A nanobody against a NucA/NucB deoxyribonuclease domain

The starting design was a 115-residue nanobody, placed against a NucA/NucB deoxyribonuclease domain-containing protein from Actinomycetes. It bound in the model largely through CDR2, with support from the framework and the other CDRs. All structures and outcomes here were computed from models of the interface, not measured.

Target: MKYPETAQHVEEAQSGISWRGEERREQQQPSDLTIDRDGASENRKQSLHGIPTRGAEKLDRDEYPPAMFEEGGLGASVKYIDRSDNRGAGSSMKGQLTGLDNGEHVTVVTG

Starting nanobody: QVQLQESGGGLVQPGGSLRLSCAASGSIFSEYDYGWYRQPPGKQREWVATIFEGGLELYADSVKGRFAISRDNAKNTVYLQMNDLKPEDTAVYYCNAENGDGKSWGQGTQVTVSS

The predicted pose of the binder on its target:
């Protein structure tokens, strides 16, 4: 399965299981998202604040909702997942959504 | 290089349904993420839906709740189930495959929604 940790994180977050690194929290994240690439840097700053990197362990801090969406940032779920899983899923999503502008809507569904 | 062949297009009345198929060959099916795009008459190609190998599905607002993307790894095939079709859904529908090295496109299948 390609990107299993990313898929699991989304499923958890949409079902009410959010993360702050290794700490589990009861908080549901939305499935209907709005593109806001201009806000992405601020979203990442807010979501990742206080969560250390773990690059030596080849882990990335995965965000759901992703920072490129209006619904990301403060309050988003941030989970450590395998670096190659996180970067592969992120690259594929960006490639598929290249033609959408800020303000356009995307619905994320877990299979 | 993955090769993609769409099928299942046709003429349908508003409110009707069609199921598009995208058969993939020439490469390992499970190494790709797949999308459906459409090009309405006189307009640019627009994104419709994406399915990742891991099972995540993304939908454009214009089709959510009406269209469903799926994949059958045993048949190396991606589907787009289109329900409650509207005249504005008229387009050539293209299948797309992506694996980080580049994108592959099918030749397209025509969908026409008209009374």
């Amino acid at each position: 399965m390609k990107y299993p940790e990313t898929a699991q994180h989304v499923e958890e977050a949409q079902s009410g299981i959010s993360w702050r690194g290794e700490e589990r929290r009861e908080q549901q994240q939305p499935s209907d998202l709005t593109i806001d690439r201009d806000g992405a840097s601020e979203n990442r700053k807010q979501s990742l604040h206080g969560i250390p990197t773990r690059g030596a362990e080849k882990l990335d801090r995965d965000e759901y909702p992703p920072a490129m969406f209006e619904e990301g940032g403060l309050g988003a779920s941030v989970k450590y997942i395998d670096r190659s899983d996180n970067r592969g899923a992120g690259s594929s999503m960006k490639g598929q959504l290249t033609g959408l502008d800020n303000g356009e809507h995307v619905t994320v569904v877990t299979g | 290089q993955v090769q993609l062949q769409e099928s299942g297009g046709g003429l349908v009345q508003p409110g009707g349904s069609l199921r598009l198929s995208c058969a993939a060959s020439g490469s390992i099916f499970s190494e790709y993420d797949y999308g459906w795009y459409r090009q309405p008459p006189g307009k640019q190609r627009e994104w419709v839906a994406t399915i990742f190998e891991g099972g995540l599905e993304l939908y454009a607002d214009s089709v959510k709740g009406r269209f469903a993307i799926s994949r059958d790894n045993a048949k190396n095939t991606v589907y787009l189930q289109m329900n409650d079709l509207k005249p504005e859904d008229t387009a050539v529908y293209y299948c797309n495959a992506e694996n980080g090295d580049g994108k592959s496109w099918g030749q397209g299948t025509q969908v026409t929604v008209s009374s």

Numbering runs sequentially along each chain, not by an antibody scheme. The backbone of binder E57 and Y59 paired with the target strand at V109 and T107. Binder W47, F52 and L58 covered a largely hydrophobic surface that included target M93, L97 and V106. Binder Y37, T50, N96 and E98 hydrogen-bonded to Q96 on a target helix. Salt bridges joined binder D33 to target K2, and binder K64 to target D32. Every replacement below was made in the binder, starting from the best design so far.

In the first candidate, L58→M raised predicted binding. This CDR2 leucine had rested against target M93, L97, V106 and V108, and methionine kept all but V108. The contacts therefore did not explain the gain, though a flexible, unbranched chain may have fitted the hydrophobic patch more comfortably. M58 was carried forward.

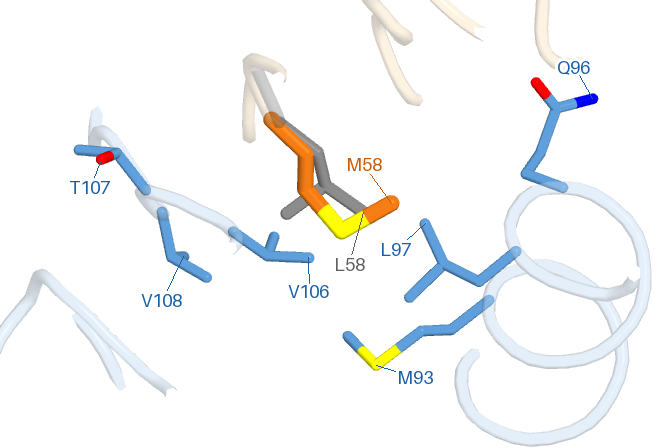
L58→M beside target M93, L97, V106 and V108, with the old side chain in gray, the new one in orange and target residues in blue. Each close-up shows one of several predicted models, with close polar atoms joined by dashes; only those that persist from model to model count as bonds in the text.

When we introduced F52→M + E57→Q, both in CDR2, the model gave tighter binding. Phenylalanine had lain against target S92 and M93, whereas methionine reached Y3 and A89. Glutamine kept the backbone bond to target V109 and also leaned against that residue, while binder D33 gained a hydrogen bond to target Y3. Either the repacking or the loss of a charge could have helped, and both replacements were kept.

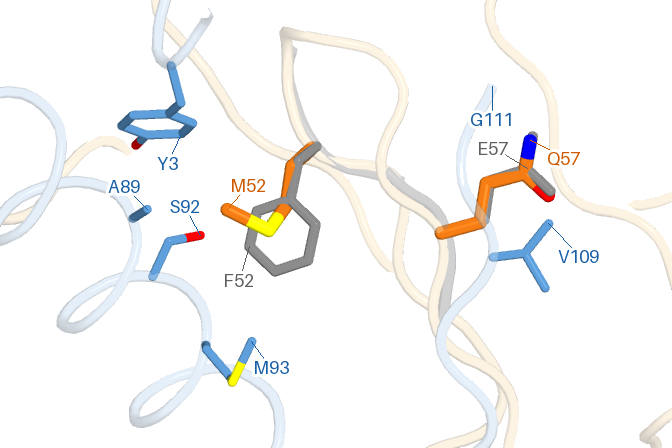
F52→M + E57→Q, shown with target Y3, A89, S92, M93 and V109.

At the strand pairing in CDR2, Y59→G greatly weakened predicted binding to the target. The backbone bond to target T107 survived, but the tyrosine's contact with V109 vanished. Binder L56 and K64 also lost touch with target T110 and T107, respectively. Backbone pairing alone was apparently not enough, and glycine may have made the strand too flexible. Y59 stayed.

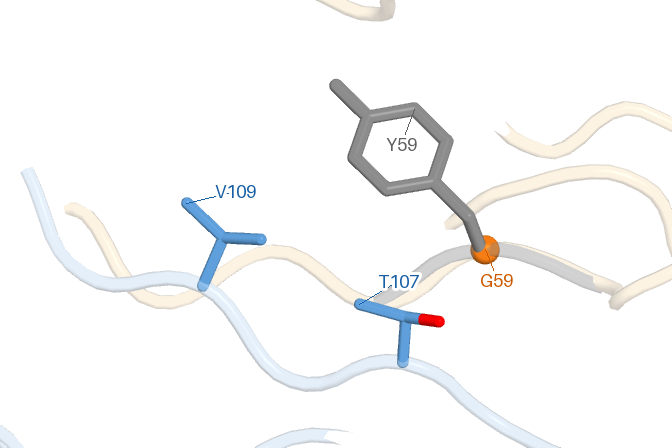
Y59→G next to target T107 and V109.

Relative to the best design so far, L56→V gave an about equivalent binder in the model. This CDR2 leucine had touched target A7, V10 and T110. The shorter valine reached only A7, and binder Q57 lost its packing against target V109. Those contacts seemed to contribute little, but with no gain L56 remained.

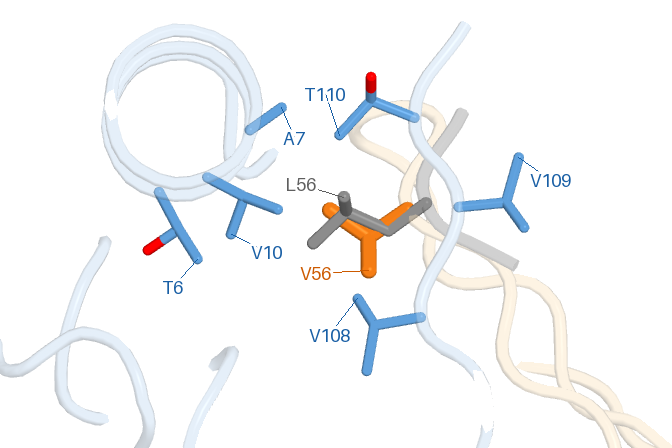
L56→V among target A7, V10, V109 and T110.

Y32→F made no real difference to predicted binding. Both rings at this CDR1 position only grazed target K2, so the tyrosine hydroxyl probably had little to do at the interface. The replacement was not kept.

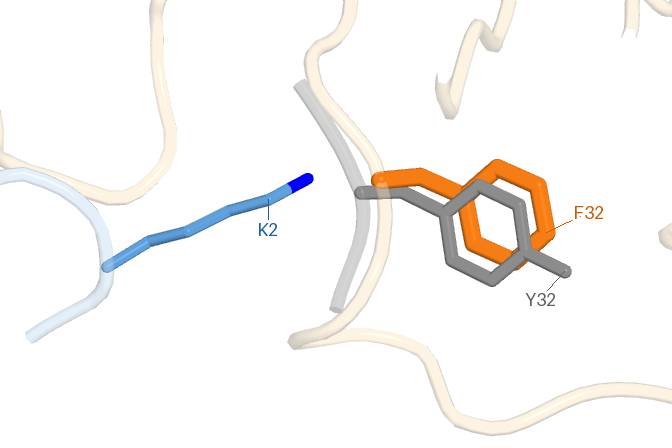
Y32→F near target K2.

In the next candidate, D33→T raised predicted binding. The CDR1 aspartate had formed a salt bridge with target K2 and hydrogen bonds to Y3 and S92. Threonine kept only the bond to S92, but nestled against S92 and Q96, and binder G54 regained a backbone bond to target K2 seen in the starting design. Burying a charge costs favorable interactions with water, so a small neutral group may have been worth more than the salt bridge. T33 was carried forward.

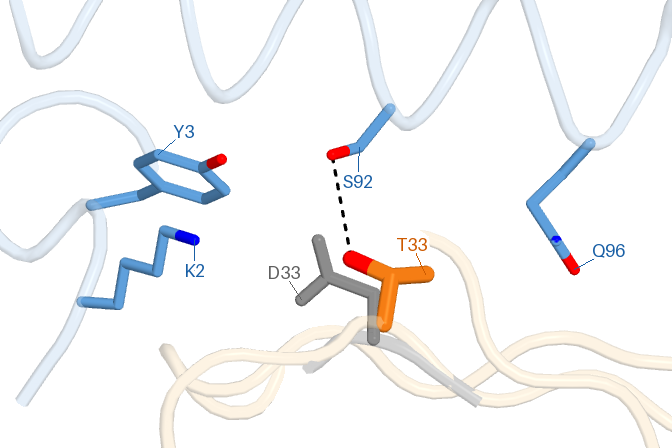
D33→T with target K2, Y3, S92 and Q96.

When we introduced G54→S in CDR2, tighter binding was predicted. Serine preserved glycine's backbone bond to target K2 and added contact with M1 and Y3. Binder E53 traded contact with target M1 for Y3 and bonded to S92, while binder M52 left target Y3 and binder G55 lost its backbone bond to target G111. A small side chain seemed to seat the loop better against the target's N-terminus, and S54 was kept.

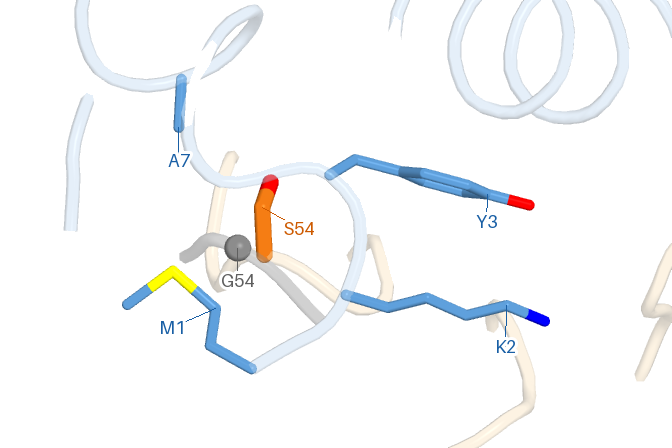
G54→S alongside target M1, K2 and Y3.

At that same CDR2 position, S54→T weakened predicted binding. Threonine lost serine's contacts with target M1 and Y3 and the backbone bond to K2, and merely brushed A7. The hydrogen bonds from binder E31 to target K2 and from binder T33 to target S92 also went. A branch so close to the backbone probably did not fit this turn, and serine remained.

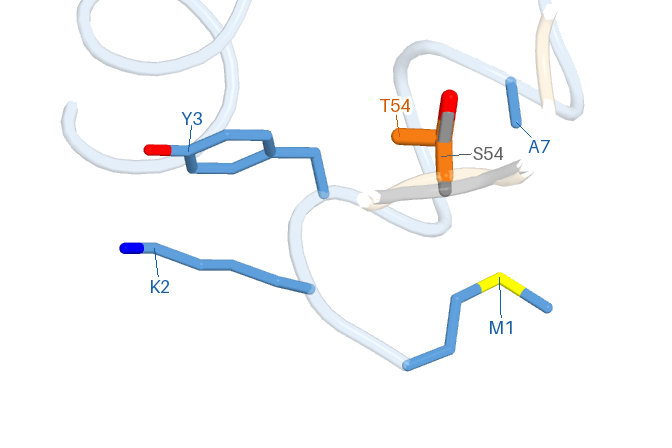
S54→T with target M1, K2, Y3 and A7.

Relative to the best design so far, T50→Q gave a poorer predicted binder. The CDR2 threonine had hydrogen-bonded to target Q96. Glutamine still touched Q96 but bonded to the backbone of M93 instead. Binder W47 gained a bond to target Q96, while binder E98 lost its own and binder E31 lost its bond to target K2. The longer chain may have disturbed a well-matched polar network, and T50 stayed.

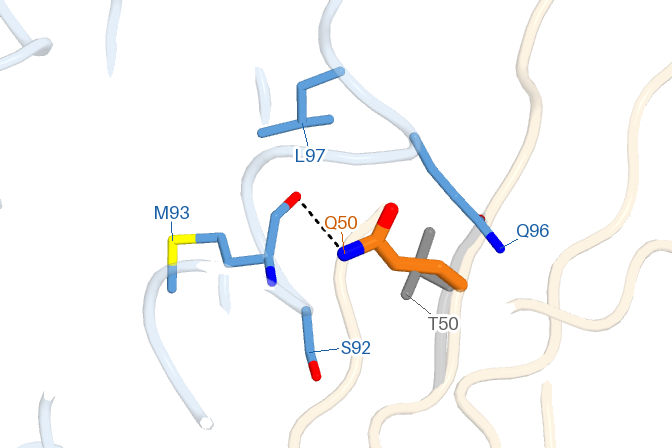
T50→Q beside target M93 and Q96.

S54→L + E98→S made predicted binding weaker. In CDR2, leucine touched target M1 and P4 but gave up Y3 and the backbone bond to K2. In CDR3, serine was apparently too short to keep glutamate's contact with target G95 or its bond to Q96. Either loss could have been responsible, and neither replacement was kept.

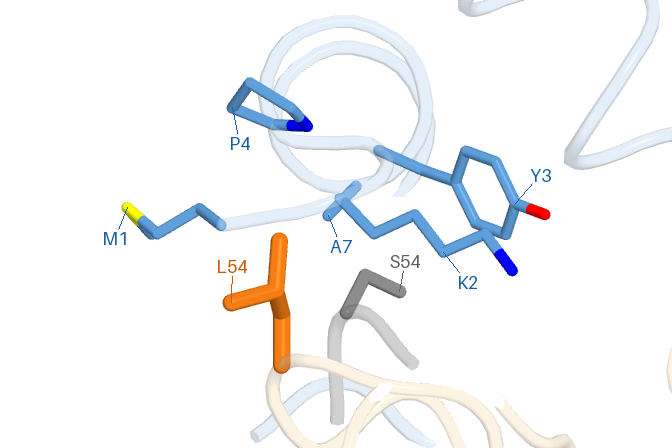
S54→L near target M1, K2, Y3 and P4.

In another candidate, G55→L held predicted binding about steady. This CDR2 glycine had only skimmed target V109 and G111, and leucine added no more than a glancing approach to M1. Binder E31 lost its bond to target K2, while the like charges of binder D61 and target D32 moved apart. The larger side chain seemed to find nothing to fill, and G55 remained.

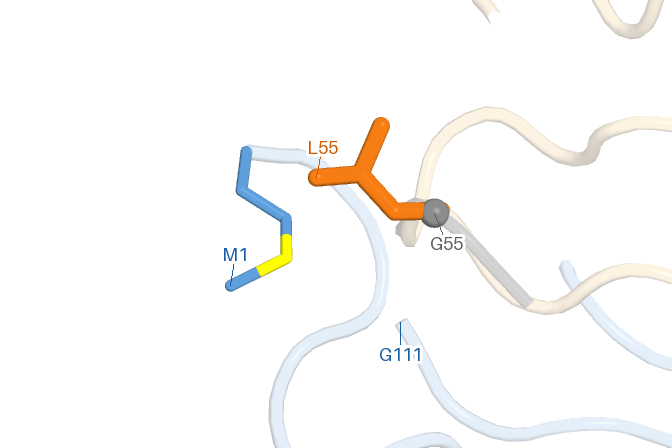
G55→L with target M1 and G111.

When we introduced E31→D in CDR1, the model showed essentially steady binding. Glutamate had made a hydrogen bond involving the backbone with target K2, whereas aspartate hardly reached that residue. The bond appeared dispensable, but the replacement brought no advantage and was dropped.

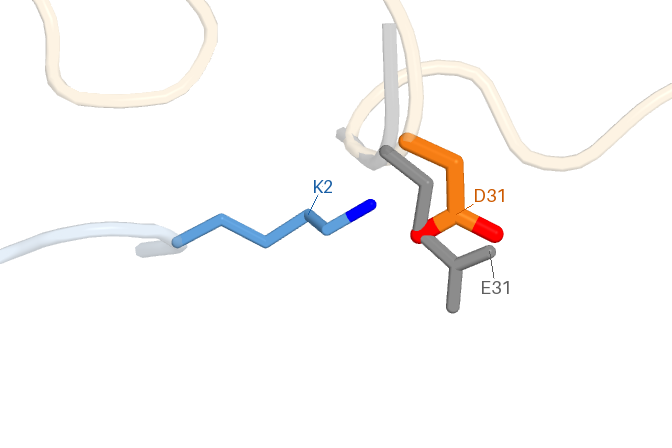
E31→D beside target K2.

Back in CDR2, L56→I left predicted binding to the target much as it was. Isoleucine kept leucine's contacts with target A7 and V10 and lost T110. Together with the valine result, this suggested a site tolerant of different aliphatic shapes. L56 stayed.

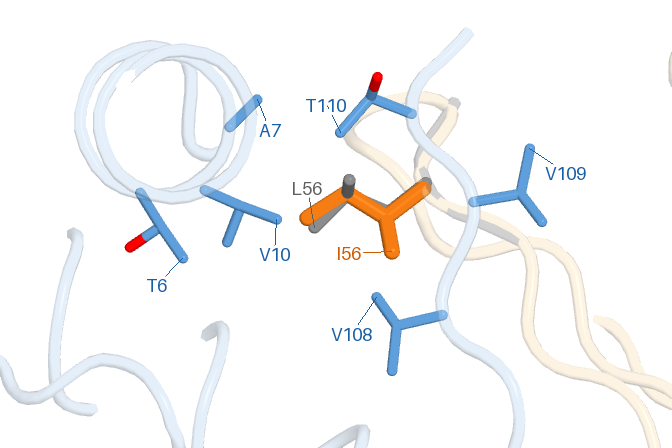
L56→I among target A7, V10 and T110.

Relative to the best design so far, G55→S + Y59→D gave a poorer binder in the model. Serine, like glycine, made only faint contact with target V109 and G111. Aspartate kept the backbone bond to target T107 but lost the tyrosine's packing against V109, and binder K103 lost contact with target G95. The earlier results at these positions made the missing ring the likelier cause, though this pair could not establish it. Neither replacement was kept.

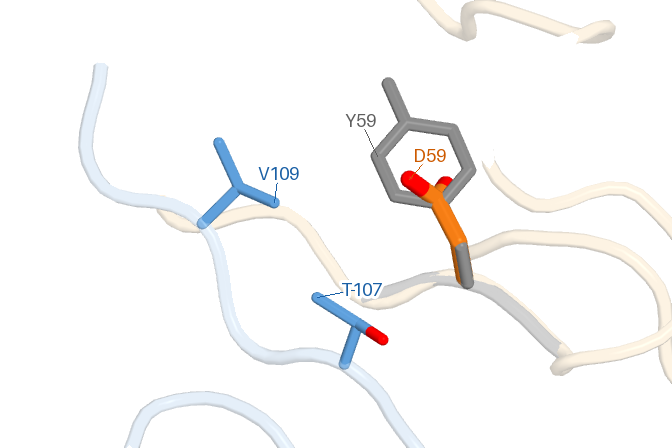
Y59→D next to target T107 and V109.

E53→P + G102→D made predicted binding stronger. Proline in CDR2 kept glutamate's contacts with target K2 and Y3 but gave up its bond to S92. Position 102 in CDR3 had no lasting target contact before or after, yet that loop's contacts shifted. Binder E98 left target G95 and Q96 to bond with S92, binder N99 bonded to target K2, and binder K103 lost its bond to target G95. Binder M52 also regained target Y3. Proline may have stiffened CDR2, or aspartate may have reshaped CDR3, and both were carried forward.

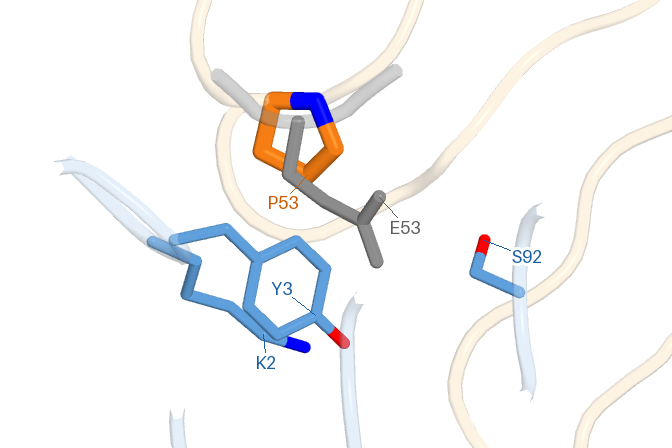
E53→P with target K2, Y3 and S92.

In the following candidate, E98→Q kept predicted binding about level. Glutamate had bonded to target S92, whereas glutamine bonded to Q96 and the backbone of S91 and lay against G95. Binder M52 moved from target Y3 to S92 and M93. The charge at this CDR3 position seemed unnecessary when other hydrogen bonds could take over, but E98 remained.

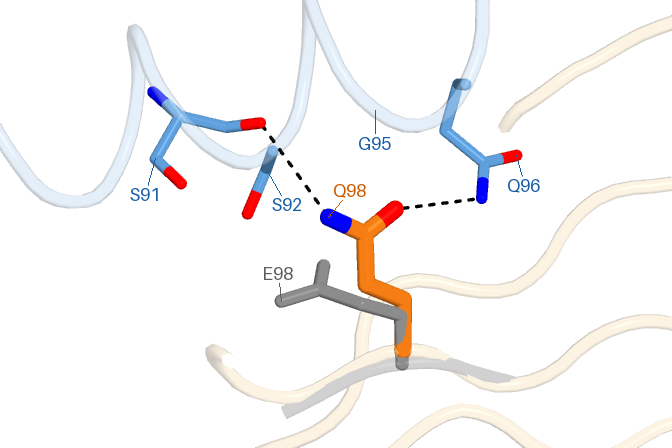
E98→Q among target S91, S92, G95 and Q96.

When we introduced T33→Q + Y59→W, the model gave much looser binding. Glutamine in CDR1 still touched target Q96, but its hydrogen bond to S92 now went to the backbone. Tryptophan in CDR2 kept the backbone bond to target T107 and lay against T107 instead of V109. Binder Q57 also lost its packing against target V109, and binder E98 its bond to target S92. Either larger side chain could have pushed the interface out of fit, and both were discarded.

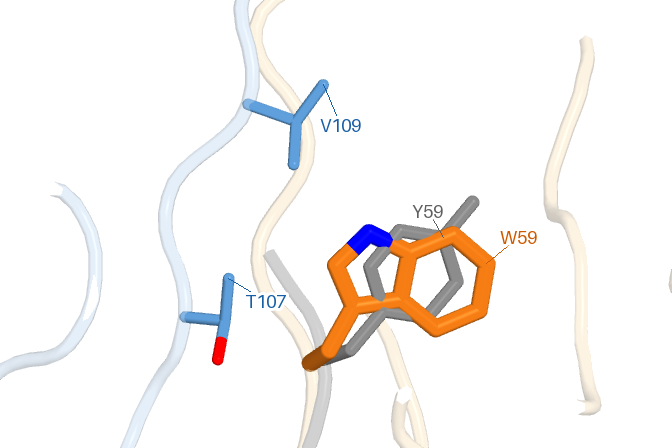
Y59→W beside target T107 and V109.

Spanning CDR2 and CDR3, Q57→F + E98→K greatly weakened predicted binding to the target. Phenylalanine kept glutamine's backbone bond and contact with target V109. Lysine lost glutamate's bond to target S92 and scarcely reached S91. Binder T33 lost its bond to target S92 too, and binder S54 left target M1, although binder G55 regained its bond to target G111. The charge reversal was a plausible cause, but the phenylalanine could not be excluded. Neither was kept.

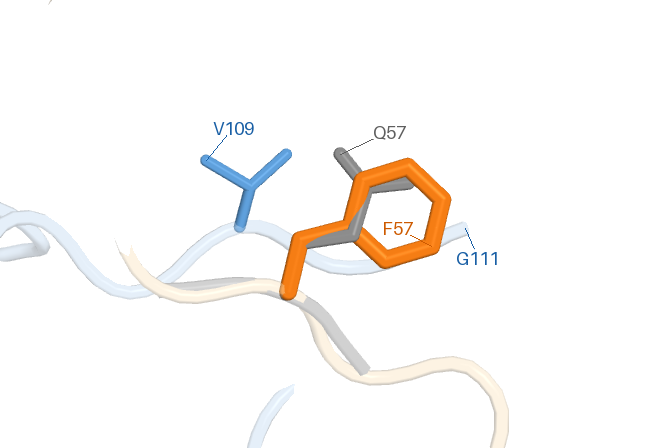
Q57→F near target V109 and G111.

The best design overall was therefore the candidate that introduced E53→P + G102→D. It carried D33→T + F52→M + E53→P + G54→S + E57→Q + L58→M + G102→D. Its interface was modelled with confidence, and it was predicted to bind far better than the starting design.

Final nanobody: QVQLQESGGGLVQPGGSLRLSCAASGSIFSEYTYGWYRQPPGKQREWVATIMPSGLQMYADSVKGRFAISRDNAKNTVYLQMNDLKPEDTAVYYCNAENGDDKSWGQGTQVTVSS

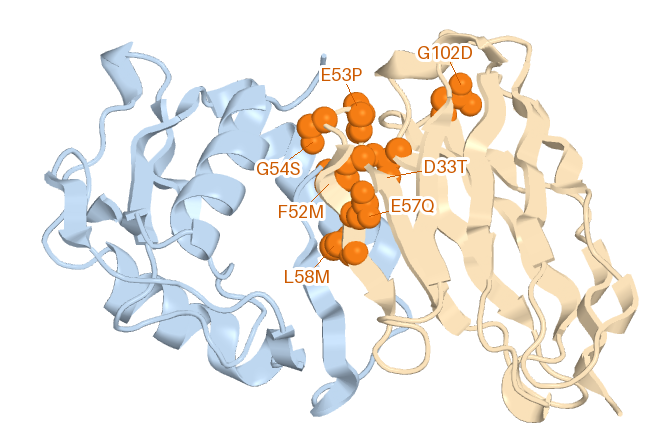
The whole final complex, with the target in pale blue, the binder in pale orange and side chains that differ from the start as orange spheres.

Along the target strand at T107 and V109, the predictions favored backbone pairing from binder positions 57 and 59, with tyrosine at 59 covering V109. Every candidate that replaced this tyrosine lost that contact and fared worse, although only glycine was tested alone. On the hydrophobic patch around target M93, L97 and V106, the best design used binder W47 and M58, with methionine preferred to leucine.

Near target S92 and Q96, the predictions favored small, neutral hydrogen-bonding side chains, namely threonine at binder 33 and 50, with glutamate or glutamine serving equally at 98. At the target's N-terminus they favored serine at binder 54, bonded through its backbone to K2. Binder M52, P53, Q57 and D102 belonged to successful pairs, so their individual worth remained unknown. Binder positions 31, 32, 55 and 56 tolerated the single replacements tried, without benefit.

The predictions argued against removing the ring at binder 59, branching at 54 and lengthening the side chain at 50. Less certainly, since they came in pairs, they also discouraged glutamine at 33, leucine at 54, phenylalanine at 57, tryptophan at 59, and serine or lysine at 98. Overall, they favored a preserved strand pairing and closely fitted, mostly neutral side chains over added bulk.